# Worked Problems: Replacements in a Nanobody Against a TIMP-Family Protein

## The starting design and how it sits

The target is a tissue inhibitor of metalloproteinase from the bacterium *Winogradskyella wandonensis*; the sequence shown may be one domain of it. Proteins of this family are best known for blocking metalloproteinases. Every structure and every binding outcome below is computed; none is measured.

Target sequence: MNDVKTEFKNSDIVLVGKVISKQEIDSEKGKINKFQVKVYRFYKGLNEKKTVAVYSPKGASSCGVNFEIGKVYILYGFEDGVFERYKTGKFAKSETYWTSRCHRNRKYSKQEISLIKKIATN

The binder is a nanobody, numbered sequentially along the chain rather than by an antibody scheme.

Starting binder sequence: QVQLQESGGGLVQAGGSLRLSCAKSGRNYIVLEFGWFRQAPGKEREFVAAIGLFSGRTNYADSVKGRFTILRDKGMNTAYLQMNSLEPEDTAVYYCAAYAIHGYTGRRLIFWGQGTQVTVSS

Computed backbone of the complex, before any changes:
Amino acid sequence: MNDVKTEFKNSDIVLVGKVISKQEIDSEKGKINKFQVKVYRFYKGLNEKKTVAVYSPKGASSCGVNFEIGKVYILYGFEDGVFERYKTGKFAKSETYWTSRCHRNRKYSKQEISLIKKIATN
Amino acid sequence: QVQLQESGGGLVQAGGSLRLSCAKSGRNYIVLEFGWFRQAPGKEREFVAAIGLFSGRTNYADSVKGRFTILRDKGMNTAYLQMNSLEPEDTAVYYCAAYAIHGYTGRRLIFWGQGTQVTVSS
Repeated sequence: MNDVKTEFKNSDIVLVGKVISKQEIDSEKGKINKFQVKVYRFYKGLNEKKTVAVYSPKGASSCGVNFEIGKVYILYGFEDGVFERYKTGKFAKSETYWTSRCHRNRKYSKQEISLIKKIATN
Repeated sequence: QVQLQESGGGLVQAGGSLRLSCAKSGRNYIVLEFGWFRQAPGKEREFVAAIGLFSGRTNYADSVKGRFTILRDKGMNTAYLQMNSLEPEDTAVYYCAAYAIHGYTGRRLIFWGQGTQVTVSS
């Protein structure tokens, strides 16, 4: 398990937000949870949106996240659009975010946020 | 492990059409984005088109806009490249690529197909 500094560095986005809905997307080859998250603050990543979709794999023995609706979480995640970057040679804004429970996602805590703030402002 | 198999290449006259297919197999990864790339003899591999599987967002190289369309099936196992108004300059080996996340580890990887030849004669 990475510490906060390593996890922050390896993530494309770091945010605090409230999970406002959960939708299961069922496919033949796997299940995915789609969460709508009301964003209170981005600490890393490019976003002015107040609500974002965050996707995660689902499964009992997988890295699927089990976020509770109505709870505030610290999220460490990924952007898509990798092949769009090949077109321009520059990073583009993503509209889709991903995470998993194998990352440092957790319920809001002042201790974790304090560590993130030190990393993000220094 | 993900495997990608391209098909649908061949010889076609200028002004003609081809549809390429890329079939995904394997387990434990969730594909987030399919891409098509091409490489002509003596040239670097170049981006052609991409589609985000959950966003549906598409992106194209300027040289193919309006002529090529990237598509996905609803089962998220196959990507297509519809190639219309083909020109001799489109002659290349076409590669499918998949950007995927491992359902258990959260590791992000890009998988490549072996390529399929497209030859456009004048």

In the modelled complex, the target's F83 is a hub, touched by the binder's E33, F37, F47, A50, A97, Y99 and I110. A second greasy patch, the target's I32, Y55 and W98, receives F54 from CDR2, while L32 from CDR1 also meets W98. Charge matters at two places: the binder's R57 pairs with the target's E84, and its R108 pairs with D12. In CDR3, G103 shares a backbone hydrogen bond with the target's C63.

Each mutant below is compared with the running best, which at first is this starting design.

## Y104F

Q: How would Y104F, a replacement in CDR3, change the binder's engagement with the target?

A: It is predicted to leave engagement about unchanged, so the running best stays as it was. Y104 rests against the target's S61. F104 makes only light contact, near C63 and C102. The replacement keeps the aromatic ring and removes the hydroxyl, which suggests that this hydroxyl contributes little.

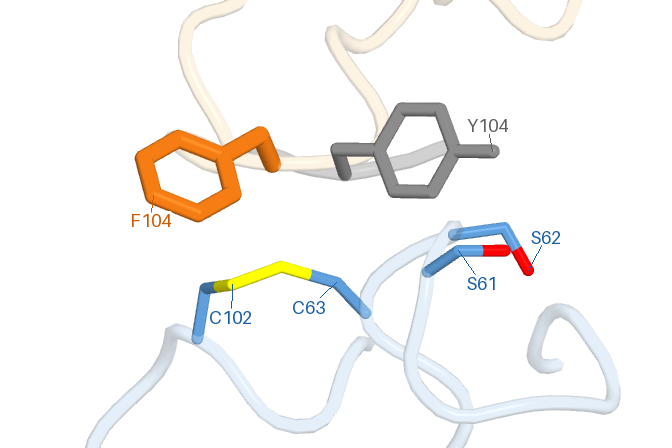
Close-up of Y104F, with the old side chain in gray, the new one in orange and the target's S61, S62, C63 and C102 in blue. In every panel, a dashed line is a polar contact in that particular model; the text counts only contacts that most of the models share.

## A97V, A98H and G106E

Q: I would like to ask, if you don't mind, whether A97V, A98H and G106E together are bad news for the binding of the binder.

A: Yes, the prediction is plainly bad news, and the running best is kept. All three positions are in CDR3. A97 packs against the target's F83, A98 lightly touches the same ring, and G106 lies near C63, S100 and H103. The model does not settle on a placement for the mutant, so its new contacts cannot be read. Each replacement is bulkier than the residue it displaces, so crowding is a reasonable inference, but the three effects cannot be separated.

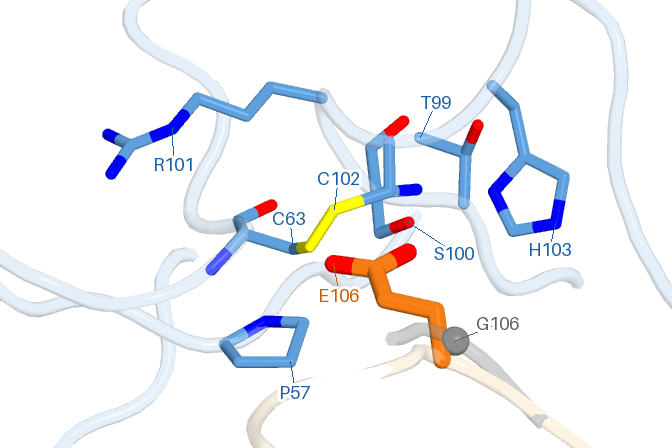
Close-up of G106E, laid onto the earlier design's pose, with the target's P57, C63, T99, S100, R101, C102 and H103.

## A98L, Y99L and Y104I

Q: How is the thermodynamic favourability of binding affected by A98L, Y99L and Y104I, all in CDR3?

A: It is predicted to go down, plainly, and none of the three is carried forward. In the running best, A98 grazes the target's F83, Y99 packs against V82 and F83, and Y104 rests on S61. No reliable placement emerges for the mutant, so the contacts do not show which replacement does the harm.

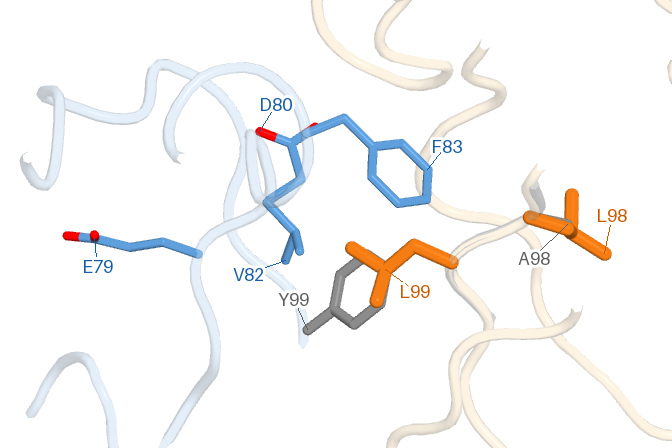
Close-up of Y99L and A98L, laid onto the earlier design's pose, with the target's E79, D80, V82 and F83.

## G35R, G103N and G106R

Q: Is the mutant with G35R in CDR1 and G103N and G106R in CDR3 an improvement over the running best for binding the target?

A: No, it is predicted to be a clear step backward, and the running best stands. Three glycines gain side chains at once. G35 lies lightly against the target's F83, G103 has its backbone hydrogen bond with C63, and G106 sits near C63, S100 and H103. The mutant's own pose is uncertain. Added bulk at tight positions may be the trouble, but this combination cannot say where.

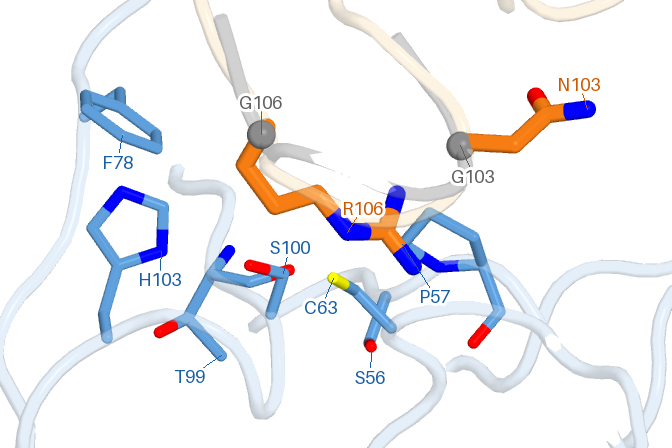
Close-up of G103N and G106R, laid onto the earlier design's pose, with the target's S56, P57, C63, F78, T99, S100 and H103.

## G35R

Q: I would be grateful to learn whether G35R, made alone in CDR1, is expected to keep, gain or lose binding to the target.

A: It is likely to lose binding, and by a large margin, so G35 stays. Here the effect belongs to one replacement. Glycine has no side chain and only brushes the target's F83; arginine is long and charged. The model finds no dependable placement for the mutant, so the inference rests on size and charge: this spot seems to have no room for such a side chain.

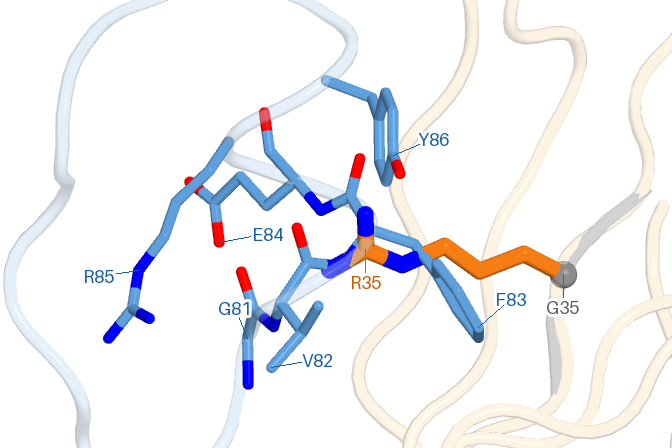
Close-up of G35R, laid onto the earlier design's pose, with the target's G81, V82, F83, E84, R85 and Y86.

## L32I, F54Y and G103L

Q: How would L32I in CDR1, F54Y in CDR2 and G103L in CDR3 change the binder's engagement with the target?

A: Together they are predicted to strengthen it plainly, and all three are carried forward. I32 keeps its packing on the target's W98 and adds D80. Y54 keeps I32, Y55 and W98, adds I25 and S27, and its backbone hydrogen-bonds to Y55. L103 retains the backbone bond with C63 and now packs on P57. A greasy side chain where glycine had none plausibly helps, though the gain cannot be divided among the three.

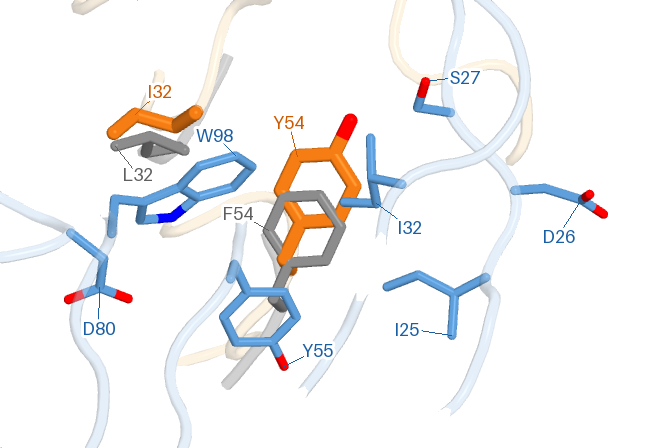
Close-up of F54Y and L32I, with the target's I25, D26, S27, I32, Y55, D80 and W98.

## Y54S, Y104S and R108L

Q: I would like to ask, if you don't mind, whether Y54S in CDR2 with Y104S and R108L in CDR3 is bad news for the binding of the binder.

A: Yes, it is predicted to be plainly bad news, and the running best is unchanged. S54 still meets the target's Y55 and W98, and hydrogen-bonds to W98, but loses I25, S27, I32 and the backbone bond to Y55. S104 makes only light contact. L108 keeps F78 but gives up arginine's hydrogen bond to the backbone of N10. Serine is probably too small to fill the space tyrosine occupies, although R108L may share the blame.

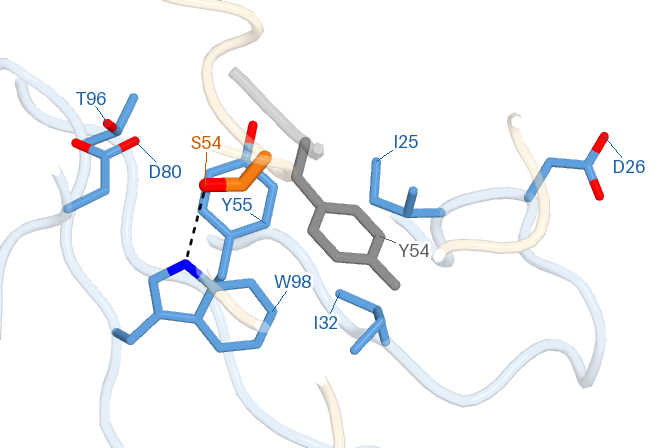
Close-up of Y54S, with the target's I25, D26, I32, Y55, D80, T96 and W98.

## I101M

Q: How is the thermodynamic favourability of binding affected by I101M, a single replacement in CDR3?

A: It is predicted to go up, plainly, and M101 joins the running best. I101 packs on the target's F78 and W98. M101 holds both and adds P57 and S100. Nearby, the binder's I32 and Y99 also come to rest on F78. Methionine's longer, flexible, greasy side chain probably lets it cover more of this surface.

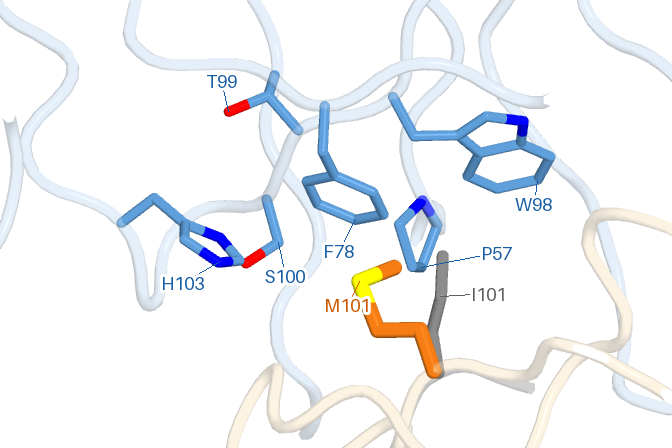
Close-up of I101M, with the target's P57, F78, W98, T99, S100 and H103.

## Y29D and S55A

Q: Is the mutant with Y29D in CDR1 and S55A in CDR2 an improvement over the running best for binding the target?

A: Yes, a plain improvement is predicted, and both replacements are kept. Residue 29 stays lightly placed near the target's E28 and K29 before and after. A55 keeps its packing on T96 but loses serine's hydrogen bond to D80. Elsewhere, the backbone of the binder's V31 gains a hydrogen bond to E28. The contacts do not clearly explain the gain, and it cannot be assigned to either replacement.

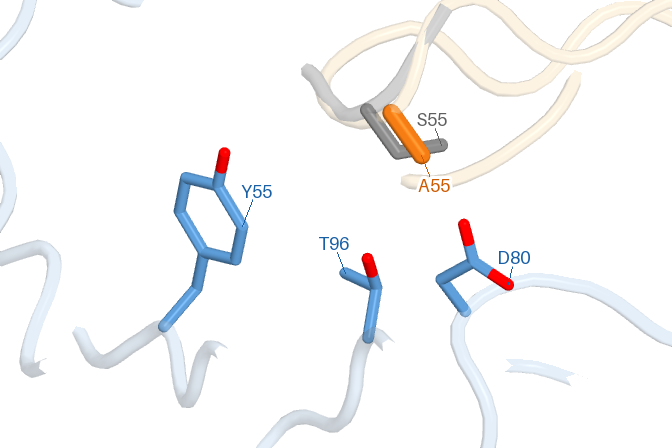
Close-up of S55A, with the target's Y55, D80 and T96.

## R27E, V31K and G35M

Q: I would be grateful to learn whether the mutant with R27E, V31K and G35M, all in CDR1, is expected to keep, gain or lose binding to the target.

A: It is likely to lose a great deal of binding, and the running best holds. R27 sits lightly by the target's K29, V31 has its backbone bond to E28, and G35 grazes F83. The mutant yields no trustworthy pose. G35M again puts a long side chain where glycine sits, and G35R alone is predicted to be very damaging, so position 35 is a reasonable suspect. The other two are not cleared.

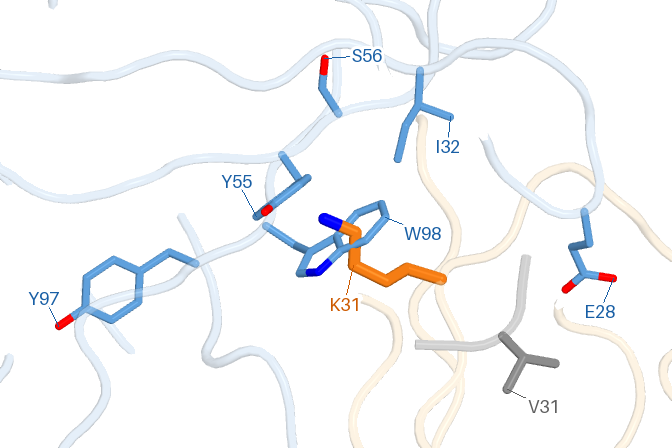
Close-up of V31K, laid onto the earlier design's pose, with the target's E28, I32, Y55, S56, Y97 and W98.

## N28G, E33D and G52N

Q: How would N28G and E33D in CDR1, with G52N in CDR2, change the binder's engagement with the target?

A: They are predicted to strengthen it plainly, and all three are carried forward. Residue 28 has no steady contact in either version. D33 still packs on the target's F83 and hydrogen-bonds to the backbone of G81 and V82, though its negative charge lies close to that of D80. N52 packs on D80 and hydrogen-bonds to E84, where glycine offered nothing. That new polar side chain beside acidic residues is a plausible source of the gain, but the three arrive together.

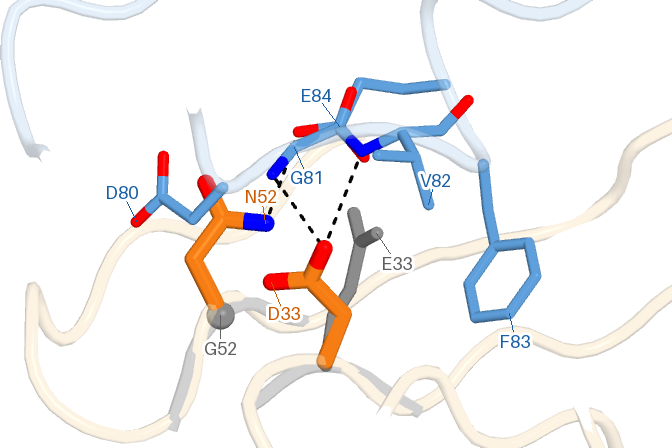
Close-up of E33D and G52N, with the target's D80, G81, V82, F83 and E84.

## I32Y, Y54Q and Y104I

Q: I would like to ask, if you don't mind, whether I32Y in CDR1, Y54Q in CDR2 and Y104I in CDR3 are together bad news for the binding of the binder.

A: Yes, very bad news by prediction, and none is kept. Y32 holds the target's F78 and W98 but loses D80. Q54 holds Y55 and W98 but loses I25, I32 and the backbone bond to Y55. Residue 104 touches lightly either way. Swapping an aromatic ring for a polar amide in a greasy patch probably costs something, though I32Y may contribute too.

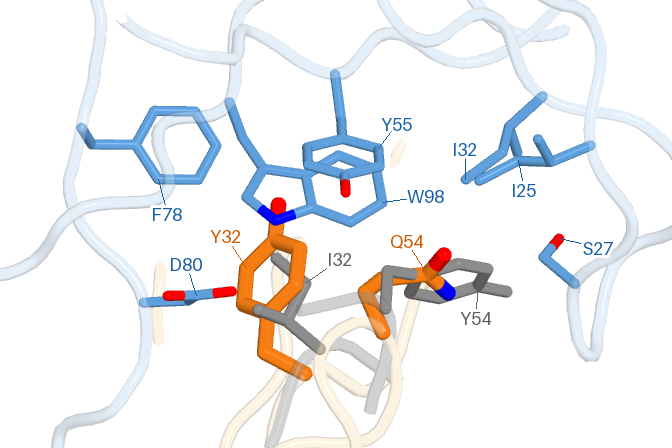
Close-up of Y54Q and I32Y, with the target's I25, S27, I32, Y55, F78, D80 and W98.

## Y99V and R108L

Q: How is the thermodynamic favourability of binding affected by Y99V and R108L, both in CDR3?

A: It is predicted to go down sharply, so the running best remains. V99 keeps the target's V82 and F83 but drops F78. L108 keeps F78 but loses the salt bridge with D12 and the hydrogen bond to the backbone of N10. Leucine cannot replace arginine's positive charge, a likely part of the loss, but the pair is not separated.

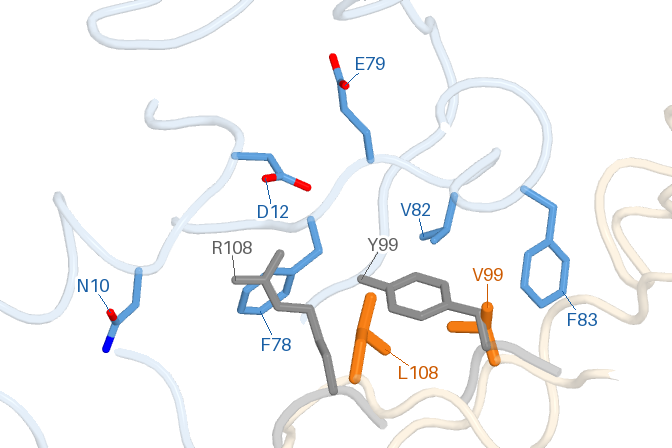
Close-up of Y99V and R108L, with the target's N10, D12, F78, E79, V82 and F83.

## R27K, Y99A and L103F

Q: Is the mutant with R27K in CDR1 and Y99A and L103F in CDR3 an improvement over the running best for binding the target?

A: No, it is predicted to be about on par, and the running best is retained. K27 keeps both the positive charge and the light contact with the target's K29. A99 holds F83 but loses F78 and V82. F103 trades P57 for S62. Small gains and losses may offset one another; at least in this company, losing the ring at position 99 carries no clear net penalty.

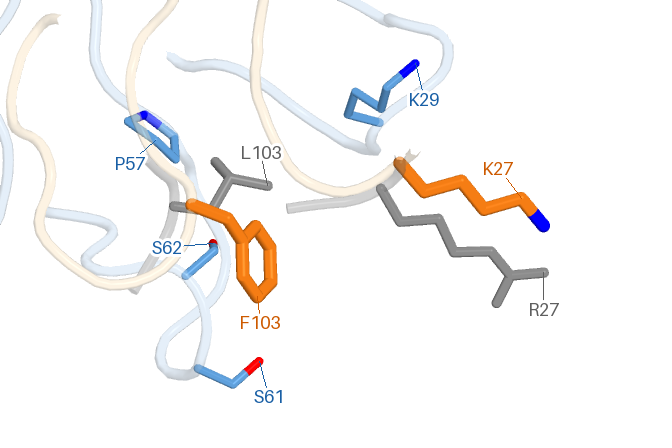
Close-up of L103F and R27K, with the target's K29, P57, S61 and S62.

## Y54R, A98P and Y99H

Q: I would be grateful to learn whether the mutant with Y54R in CDR2 and A98P and Y99H in CDR3 is expected to keep, gain or lose binding to the target.

A: It is likely to lose binding heavily, and the running best is not replaced. Y54 packs on the target's I25, I32, Y55 and W98, A98 grazes F83, and Y99 covers F78, V82 and F83. The mutant's placement is unresolved. A charged arginine seems a poor match for the greasy patch under Y54, but the other two replacements may matter as well.

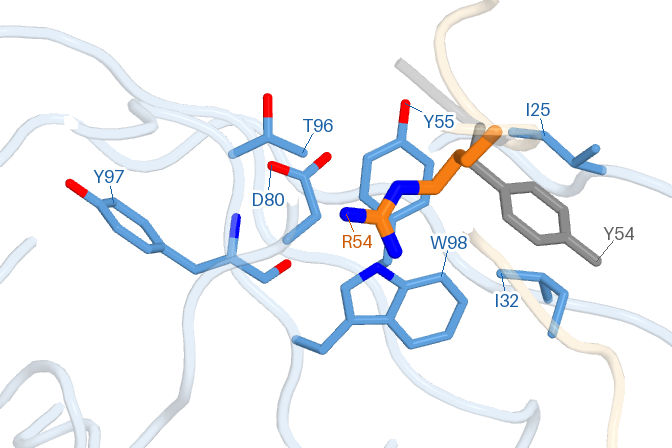
Close-up of Y54R, laid onto the earlier design's pose, with the target's I25, I32, Y55, D80, T96, Y97 and W98.

## The overall best

The best design is the mutant that added N28G, E33D and G52N. It also carries L32I, F54Y, G103L, I101M, Y29D and S55A, and is predicted to bind far better than the starting design.

Final binder sequence: QVQLQESGGGLVQAGGSLRLSCAKSGRGDIVIDFGWFRQAPGKEREFVAAINLYAGRTNYADSVKGRFTILRDKGMNTAYLQMNSLEPEDTAVYYCAAYAMHLYTGRRLIFWGQGTQVTVSS

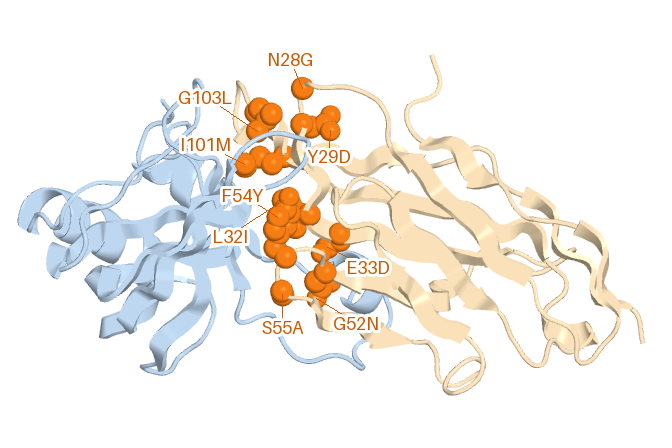
The whole final complex, with the target in pale blue, the binder in pale orange and the side chains that differ from the start as orange spheres.

## What this target wants from a binder

The predictions favor a greasy, well-filled contact with the target's I25, I32, Y55 and W98. Tyrosine at binder position 54 serves there; serine, glutamine and arginine each appear in mutants that fare worse, always with other replacements. Isoleucine suits position 32 better than tyrosine as far as the combinations show. Methionine at 101 has the cleanest support, since it was tried alone, and leucine at 103 adds contact with P57.

Near the target's acidic D80 and E84, the favored design has asparagine at 52 and arginine at 57. Aspartate at 33 reaches the backbone of G81 and V82 despite the nearby like charge. Arginine at 108 is worth keeping for D12 and N10: both mutants with leucine there are predicted to lose binding, though neither isolates it.

Around F83, keep position 35 as glycine; arginine alone is predicted to be very harmful there. Changes at 97, 98 and 106 appear only in losing combinations, so caution is sensible but the blame is unproven. Position 104 tolerates phenylalanine, and position 99 looks more forgiving than its contacts suggest, since alanine there came with no clear overall loss.